The target is a histidine phosphatase family protein from Actinomycetota.

Target sequence: MGQTIHFVRHGEVYNPEKILYGLQPGWRLSDRGLEMAHAVAEWSKTLNLGAIHSSPLQRAQETSVPIIANHDLKLTTDSNLIEARNIFEGKKFELGSGVLRHPKSWRYLWNPWRPSWGEPYSELINRMLKGLFAARDAASGKDAICVSHQLPIWILRSAIEGRRLLHDPRKRECSLASVTSFELNTDGMISSVSYSEPAKHLLQK

Starting minibinder: QYTEELHEEFKERAKELDTPEALFALLKEMYGDNSILDELVSGFLVLLEEKPDMTPAEYAEEIVRLAEELLQQ

Predicted complex (target, then binder):
């Protein structure tokens, strides 16, 4: 009776000018990004899906289109799945003189039970959990897909697996159009996490 | 809005800095309006832990390399 909620990172964005686009609207998939979305859609054919949810951002919506085409379902837009806001913006994070030069002072920042500098990450984790549980409920015992973004997906996984929230972004296991799968137990709680890359053949280097 | 110019200006201004705290302040100033800041801060703090003796200019070079790798948000 395993129900699985699959988090898909959107496909490659068309960005020839290498602009830092963040939450800006209007960023479409590249041709390769669309191929990535089709690879996810092909992979999804083996699933018994009851729900497909997506971040409101265009790149996530476009990644969802081929997936929907393979299933008799309507896309639900869920703002809980949107890309991360600037977590440090508006937060008073003052580093006293010498704090960065004294690594032992950092242990309070890295505590996996109380990630002090990760308090903005708690907001991210909370909304991603809301998105996960909304898809769980909408799927009515079947599997679900949630299309979202790298940092939100990785932080959610890190929280579930008890990893340090502070990390090197280059070492995330969350490639473009990858799938991070959260298996639920009979109580509807997350019991395991797995990872797959349906679009691996389209990734560059 | 020209990302390459942003990166070059960051690296040039970092050459005038003598502490990691000053570099952190510059990073917040120049990259503060999008989610890339969180990513860059995360990478910077990890780099400080692993390679604590680099200069601000050397850290800035690594931060820019990270930013270039993170264009797909």
């Amino acid at each position: 009776m395993g129900q699985t909620i699959h988090f898909v990172r959107h496909g490659e964005v068309y960005n020839p000018e290498k602009i830092l686009y963040g939450l800006q609207p209007g960023w479409r998939l590249s041709d390769r990004g669309l191929e990535m979305a089709h690879a996810v859609a092909e992979w999804s054919k083996t699933l018994n899906l009851g729900a497909i949810h997506s971040s409101p951002l265009q790149r996530a919506q476009e990644t969802s289109v081929p997936i929907i085409a393979n299933h008799d379902l309507k896309l639900t837009t869920d703002s809980n799945l949107i890309e991360a806001r600037n977590i440090f913006e508006g937060k008073k994070f003052e580093l006293g003189s010498g704090v960065l030069r004294h690594p032992k002072s950092w242990r309070y920042l890295w505590n996996p039970w109380r990630p002090s500098w990760g308090e903005p990450y708690s907001e991210l984790i909370n909304r991603m959990l809301k998105g996960l549980f909304a898809a769980r409920d909408a799927a009515s015992g079947k599997d679900a897909i949630c299309v979202s973004h790298q940092l939100p997906i990785w932080i959610l996984r890190s929280a579930i697996e008890g990893r340090r929230l502070l990390h090197d972004p280059r070492k995330r296991e969350c490639s473009l159009a990858s799938v991070t799968s959260f298996e639920l137990n009979t109580d509807g709680m997350i019991s395991s996490v797995s990872y797959s890359e349906p679009a691996k053949h389209l990734l560059q280097k | 809005q020209y990302t390459e110019e942003l990166h070059e200006e960051f690296k040039e201004r970092a050459k005038e800095l003598d502490t990691p705290e000053a570099l952190f302040a510059l990073l917040k100033e120049m990259y503060g309006d999008n989610s890339i800041l969180d990513e860059l801060v995360s990478g910077f703090l990890v780099l400080l832990e692993e390679k604590p003796d680099m200069t601000p200019a050397e850290y800035a070079e690594e931060i820019v390399r990270l930013a270039e790798e993170l264009l797909q948000q």

All structures and binding effects described here are computed, not measured.

The first variant, Q73S, changes the binder's last residue, which rests against target Y21 and hydrogen-bonds to H10, Y21, G22, R59 and H149. By the model's reckoning, it binds about as well as the starting design, which remains the parent. Serine loses only the bond to G22. The other bonds use the binder's backbone, which probably explains the tolerance.

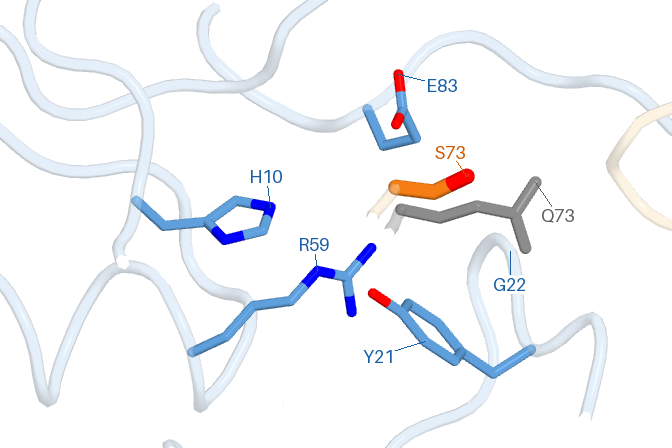
Q73S with target H10, Y21, G22 and R59; the old side chain is gray, the new one orange and target residues blue. Dashes in these pictures mark polar contacts in a single prediction; only those that persist from model to model count as bonds in the text.

L37F+D38F alters neighbors in binder helix 3. L37 touches target N86 and F88, while D38 touches N86 and I87 and hydrogen-bonds to the latter's backbone. Modeling suggests that the binder gains affinity, and this variant becomes the parent. F37 additionally reaches target F93, and F38 settles against F88, W117 and Y121. Aromatic rings plausibly suit this aromatic patch, though neither substitution can be credited alone.

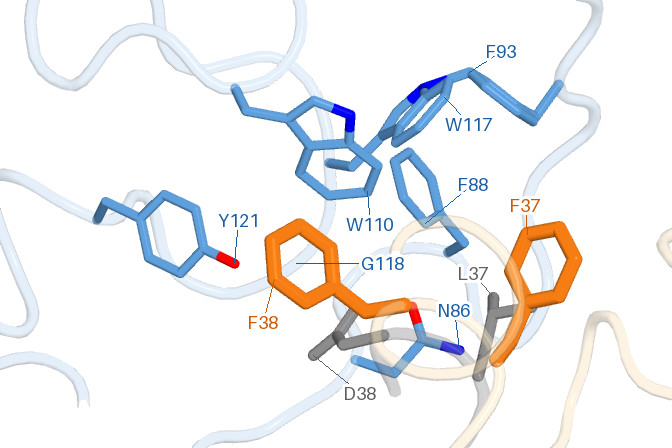
L37F+D38F with target N86, F88, F93, W117 and Y121.

In S42I+E49D, the original serine hydrogen-bonds to the backbone of target H167, and the glutamate forms salt bridges with R107 and R164. Predicted affinity comes out behind the parent's. I42 trades its hydrogen bond for nonpolar contacts with target W106, L166 and P169, while D49 pairs with K104 and R107. Losing either the H167 bond or the R164 bridge could be responsible.

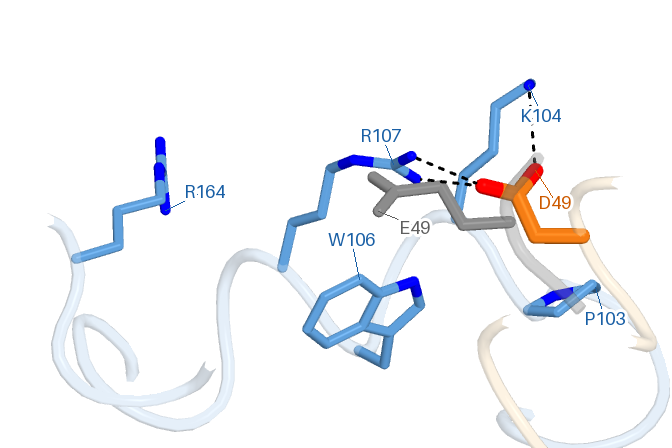
E49D with target K104, R107 and R164.

F38M+L45F replaces the ring lying against target F88, W117 and Y121, along with a leucine touching W106, W110 and W117. Modeled binding parallels that of the parent, which stays. M38 meets target I87 and L151, and F45 meets W110, W117 and L166. This surface seems to accept more than one hydrophobic arrangement.

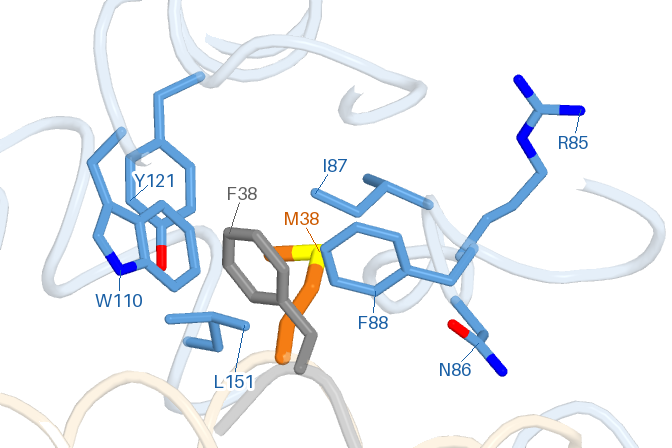
F38M with target I87, F88, Y121 and L151.

E50M replaces a helix 3 glutamate that pairs with target K171. The model rates this variant a far weaker binder than the parent and cannot place it reliably on the target. Methionine cannot form the salt bridge, which may contribute, but the size of the drop is unexplained.

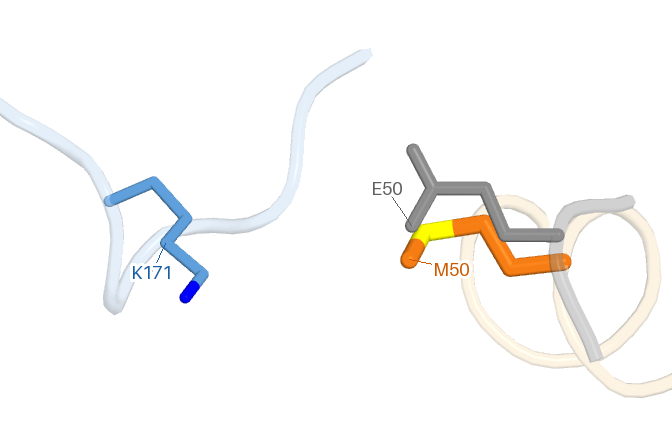
E50M with target K171.

T3S+D33G changes a helix 1 threonine that touches target K18 and bonds to its backbone, plus a loop aspartate that grazes target E89. The binder is predicted to retain its affinity, and the parent is kept. S3 preserves the hydrogen bond and touches target L20, while G33 makes no lasting contact. A small hydroxyl side chain appears sufficient at position 3.

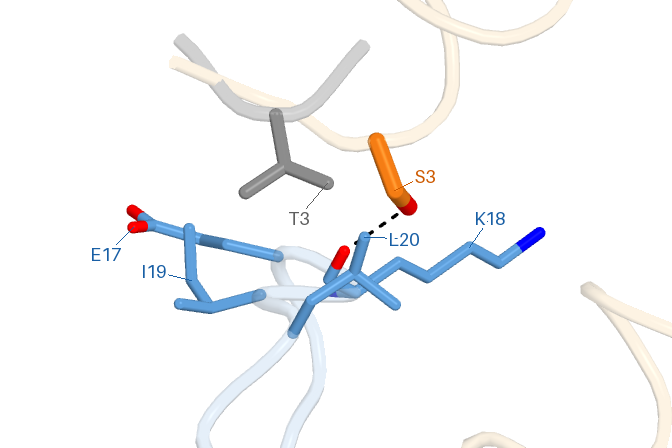
T3S with target E17, K18, I19 and L20.

T3W+K28V changes the same threonine and a helix 2 lysine, which bonds to the backbone of target F93 and pairs with E94. Computed affinity falls behind the parent's. No dependable bound structure emerges, so tryptophan's bulk and the loss of polar contacts are only possible causes.

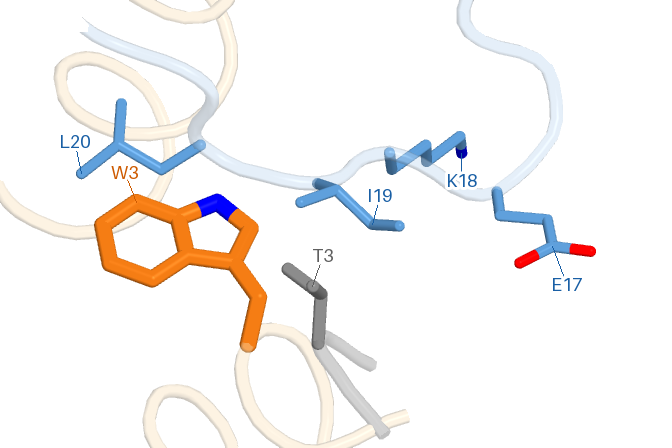
T3W with target E17, K18, I19 and L20.

In E21M+L47E, the helix 2 glutamate touches target L100 and pairs with R101, while the helix 3 leucine only brushes R170. The variant's predicted binding underperforms the parent's. M21 lies against target V99, L100 and W106 but gives up the salt bridge. E47 pairs with target R170 yet sits near the negative D168, so repulsion may offset that attraction.

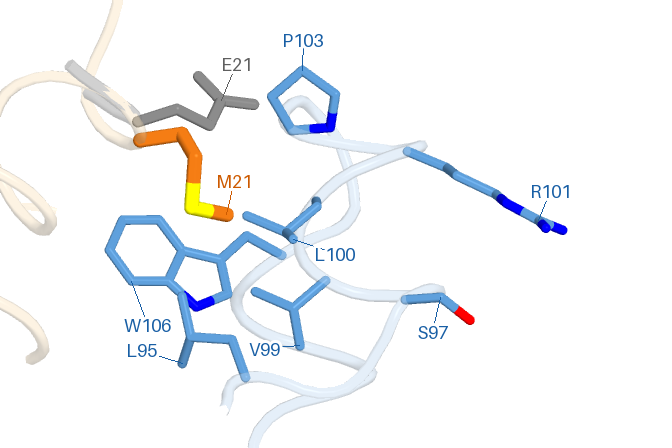
E21M with target V99, L100, R101 and W106.

F37M+E50Q replaces the ring touching target N86, F88 and F93, and the glutamate paired with K171. By the model's estimate, this is a weaker binder than the parent. M37 merely skims target N86, and Q50 finds no steady partner. Both losses may count, and the result agrees with E50M in suggesting that position 50 needs its charge.

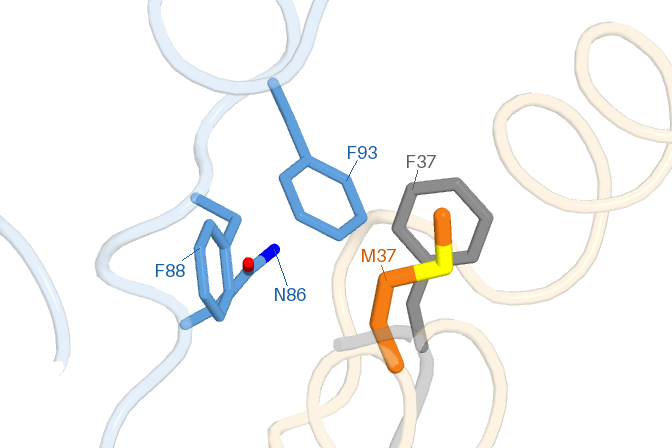
F37M with target N86, F88 and F93.

E39D+L71E spans binder helices 3 and 4. E39 touches target L151 and pairs with R172; L71 leans on target K18 and L20 and bonds to Y21 through its own backbone. Modeling suggests a loss of affinity. D39 keeps the salt bridge, but E71 holds only L20, and neighboring binder Q72 loses contacts with target R9, E12 and V13. A charge at position 71 may unsettle the binder's tail.

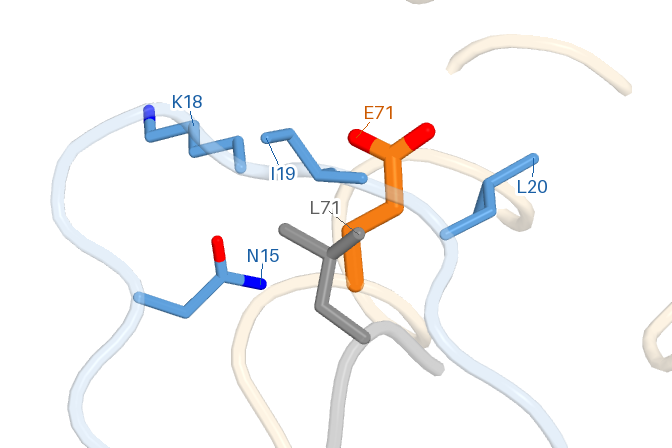
L71E with target N15, K18, I19 and L20.

V46F+E49D changes a helix 3 valine lying along target L166, H167 and D168, and the glutamate bridging R107 and R164. Set against the parent, its computed affinity comes out behind. F46 gains no new partners, D49 loses target R164, and binder S42 loses its bond to H167. The same two links disappear in S42I+E49D, which strengthens the suspicion that they matter.

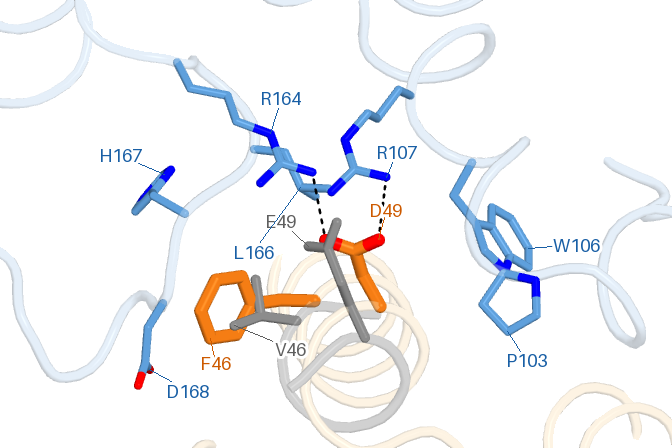
V46F+E49D with target R107, R164, L166, H167 and D168.

L45I+E49Y alters that arginine-bridging glutamate again, with the leucine among target W106, W110 and W117. Modeled binding falls short of the parent's. I45 keeps the tryptophans and adds target L95, but Y49 simply rests on R107, and binder V46 slips off L166 and H167. The missing salt bridges are a likely cost.

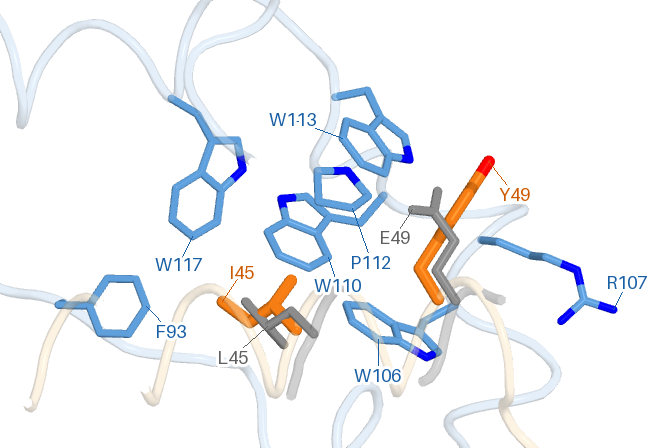
L45I+E49Y with target W106, R107, W110 and W117.

F24L+L71R replaces a helix 2 ring touching target F93 and L95, and the leucine beside K18 and L20. The model judges it a weaker binder than the parent. L24 keeps the same partners, but R71 loses target L20, and binder F38 loses W117. As with L71E, a charged residue may be a poor substitute for leucine, although neither is tested alone.

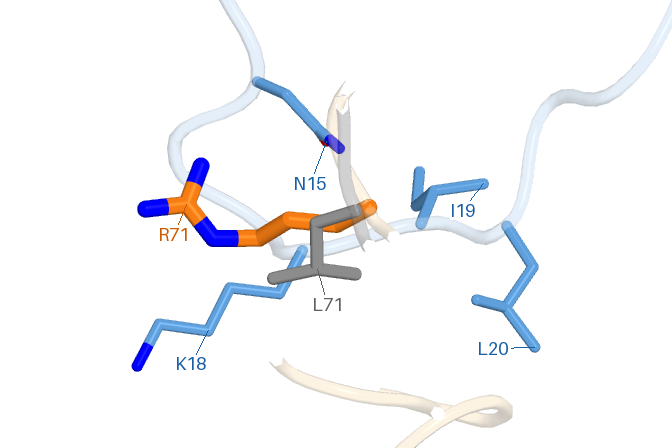
L71R with target N15, K18, I19 and L20.

L66M changes a helix 4 leucine that sits against target P169 and R170. Modeling suggests a large gain in affinity, and the variant becomes the parent. M66 has the same partners, while binder L70 now touches target P169 and binder E4 touches K18. A better fit may let the helix settle, but these modest changes do not explain so large an effect.

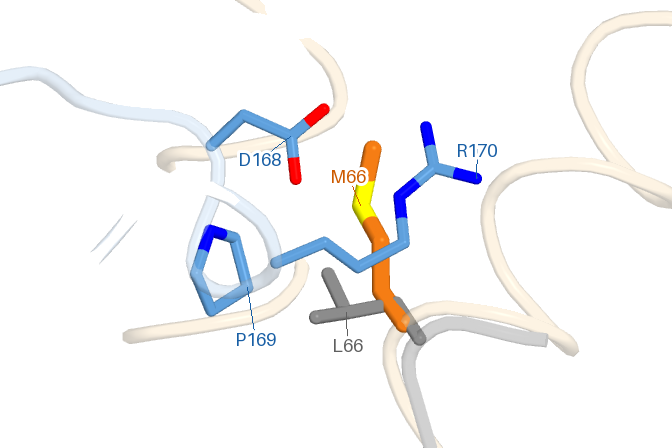
L66M with target D168, P169 and R170.

K28N+R65D replaces the lysine bonded to the backbone of target F93, and a helix 4 arginine that just reaches R170. Predicted affinity comes out ahead, and both substitutions are carried forward. N28 keeps the hydrogen bond and also rests on F93. D65 forms a salt bridge with target R170, which binder E62 now touches too. Turning a like charge into an opposite one plausibly helps, though N28 may share the credit.

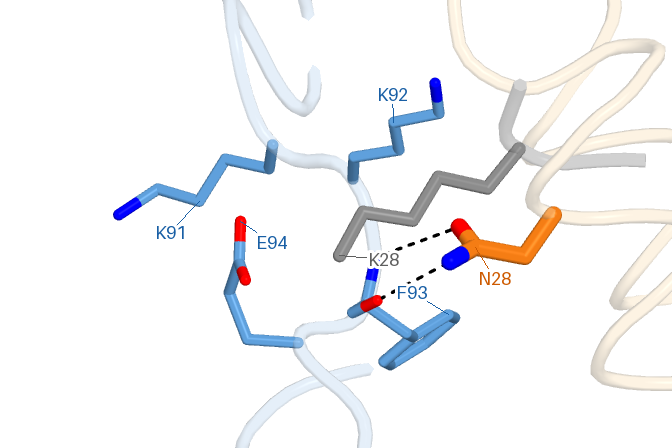
K28N with target K92, F93 and E94.

G32K+F38D changes a loop glycine that grazes target K92 and the ring resting on W117. Computed binding underperforms the parent's. Both new residues make only glancing contacts, and binder F24 and N28 lose hold of target F93. Aspartate probably suits the aromatic patch poorly, and replacing glycine may also strain the loop.

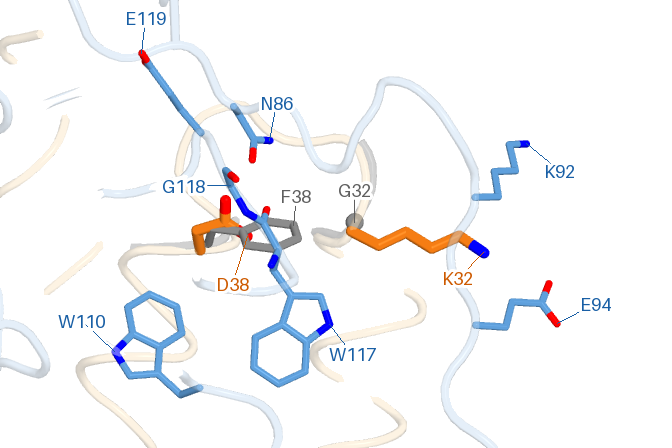
G32K+F38D with target N86, K92, E94 and W117.

M66I revisits the methionine against target P169 and R170. By the model's reckoning, it is about as good a binder as the parent, which is retained. I66 keeps both partners and adds target D168. Methionine is apparently not essential, and the contacts do not reveal why leucine fares worse.

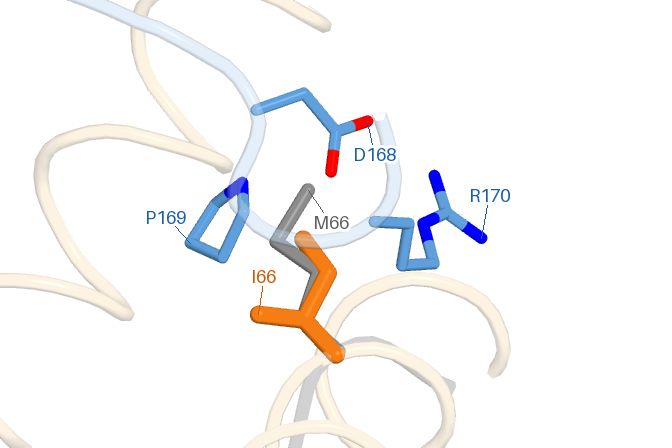
M66I with target D168, P169 and R170.

The best design overall carries K28N+L37F+D38F+R65D+L66M and is predicted to bind far better than the starting one.

Final sequence: QYTEELHEEFKERAKELDTPEALFALLNEMYGDNSIFFELVSGFLVLLEEKPDMTPAEYAEEIVDMAEELLQQ

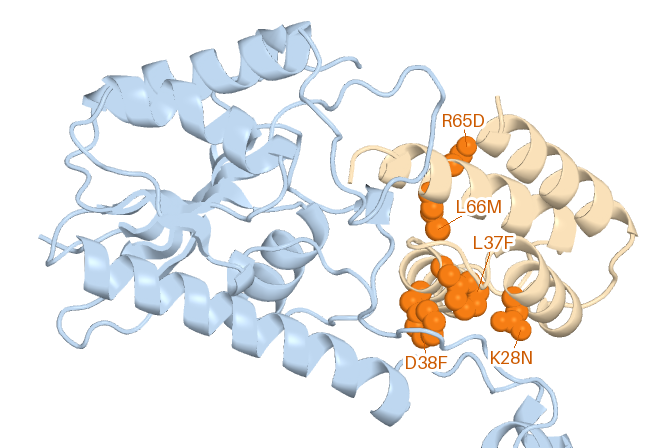
The final complex, with the target pale blue, the binder pale orange and side chains that differ from the start as orange spheres.

The predictions favor a hydrophobic face on binder helix 3, with F37, F38, V41 and L45 covering target F93, W110, W117 and L166. Methionine at 38 together with phenylalanine at 45 is also tolerated. On helix 4, they favor methionine or isoleucine over leucine at 66, against target P169 and R170, and leucine at 71, beside K18.

Around these contacts, the preferred designs place acids opposite the target's basic residues: E39 with R172, E49 with R164, and E62 and D65 with R170. Glutamate at 50 also looks worth keeping, although its bridge to target K171 is absent from the final model. Small polar residues at binder positions 3, 28 and 42 hydrogen-bond to the target's backbone, while position 73 holds on mainly through its own.

The predictions argue most directly against methionine at 50. With less certainty, since these substitutions come in pairs, they also discourage shortening or neutralizing E49, a charge at 71, aspartate at 38, an acid at 47 near target D168, and bulky nonpolar side chains at 3 or 42.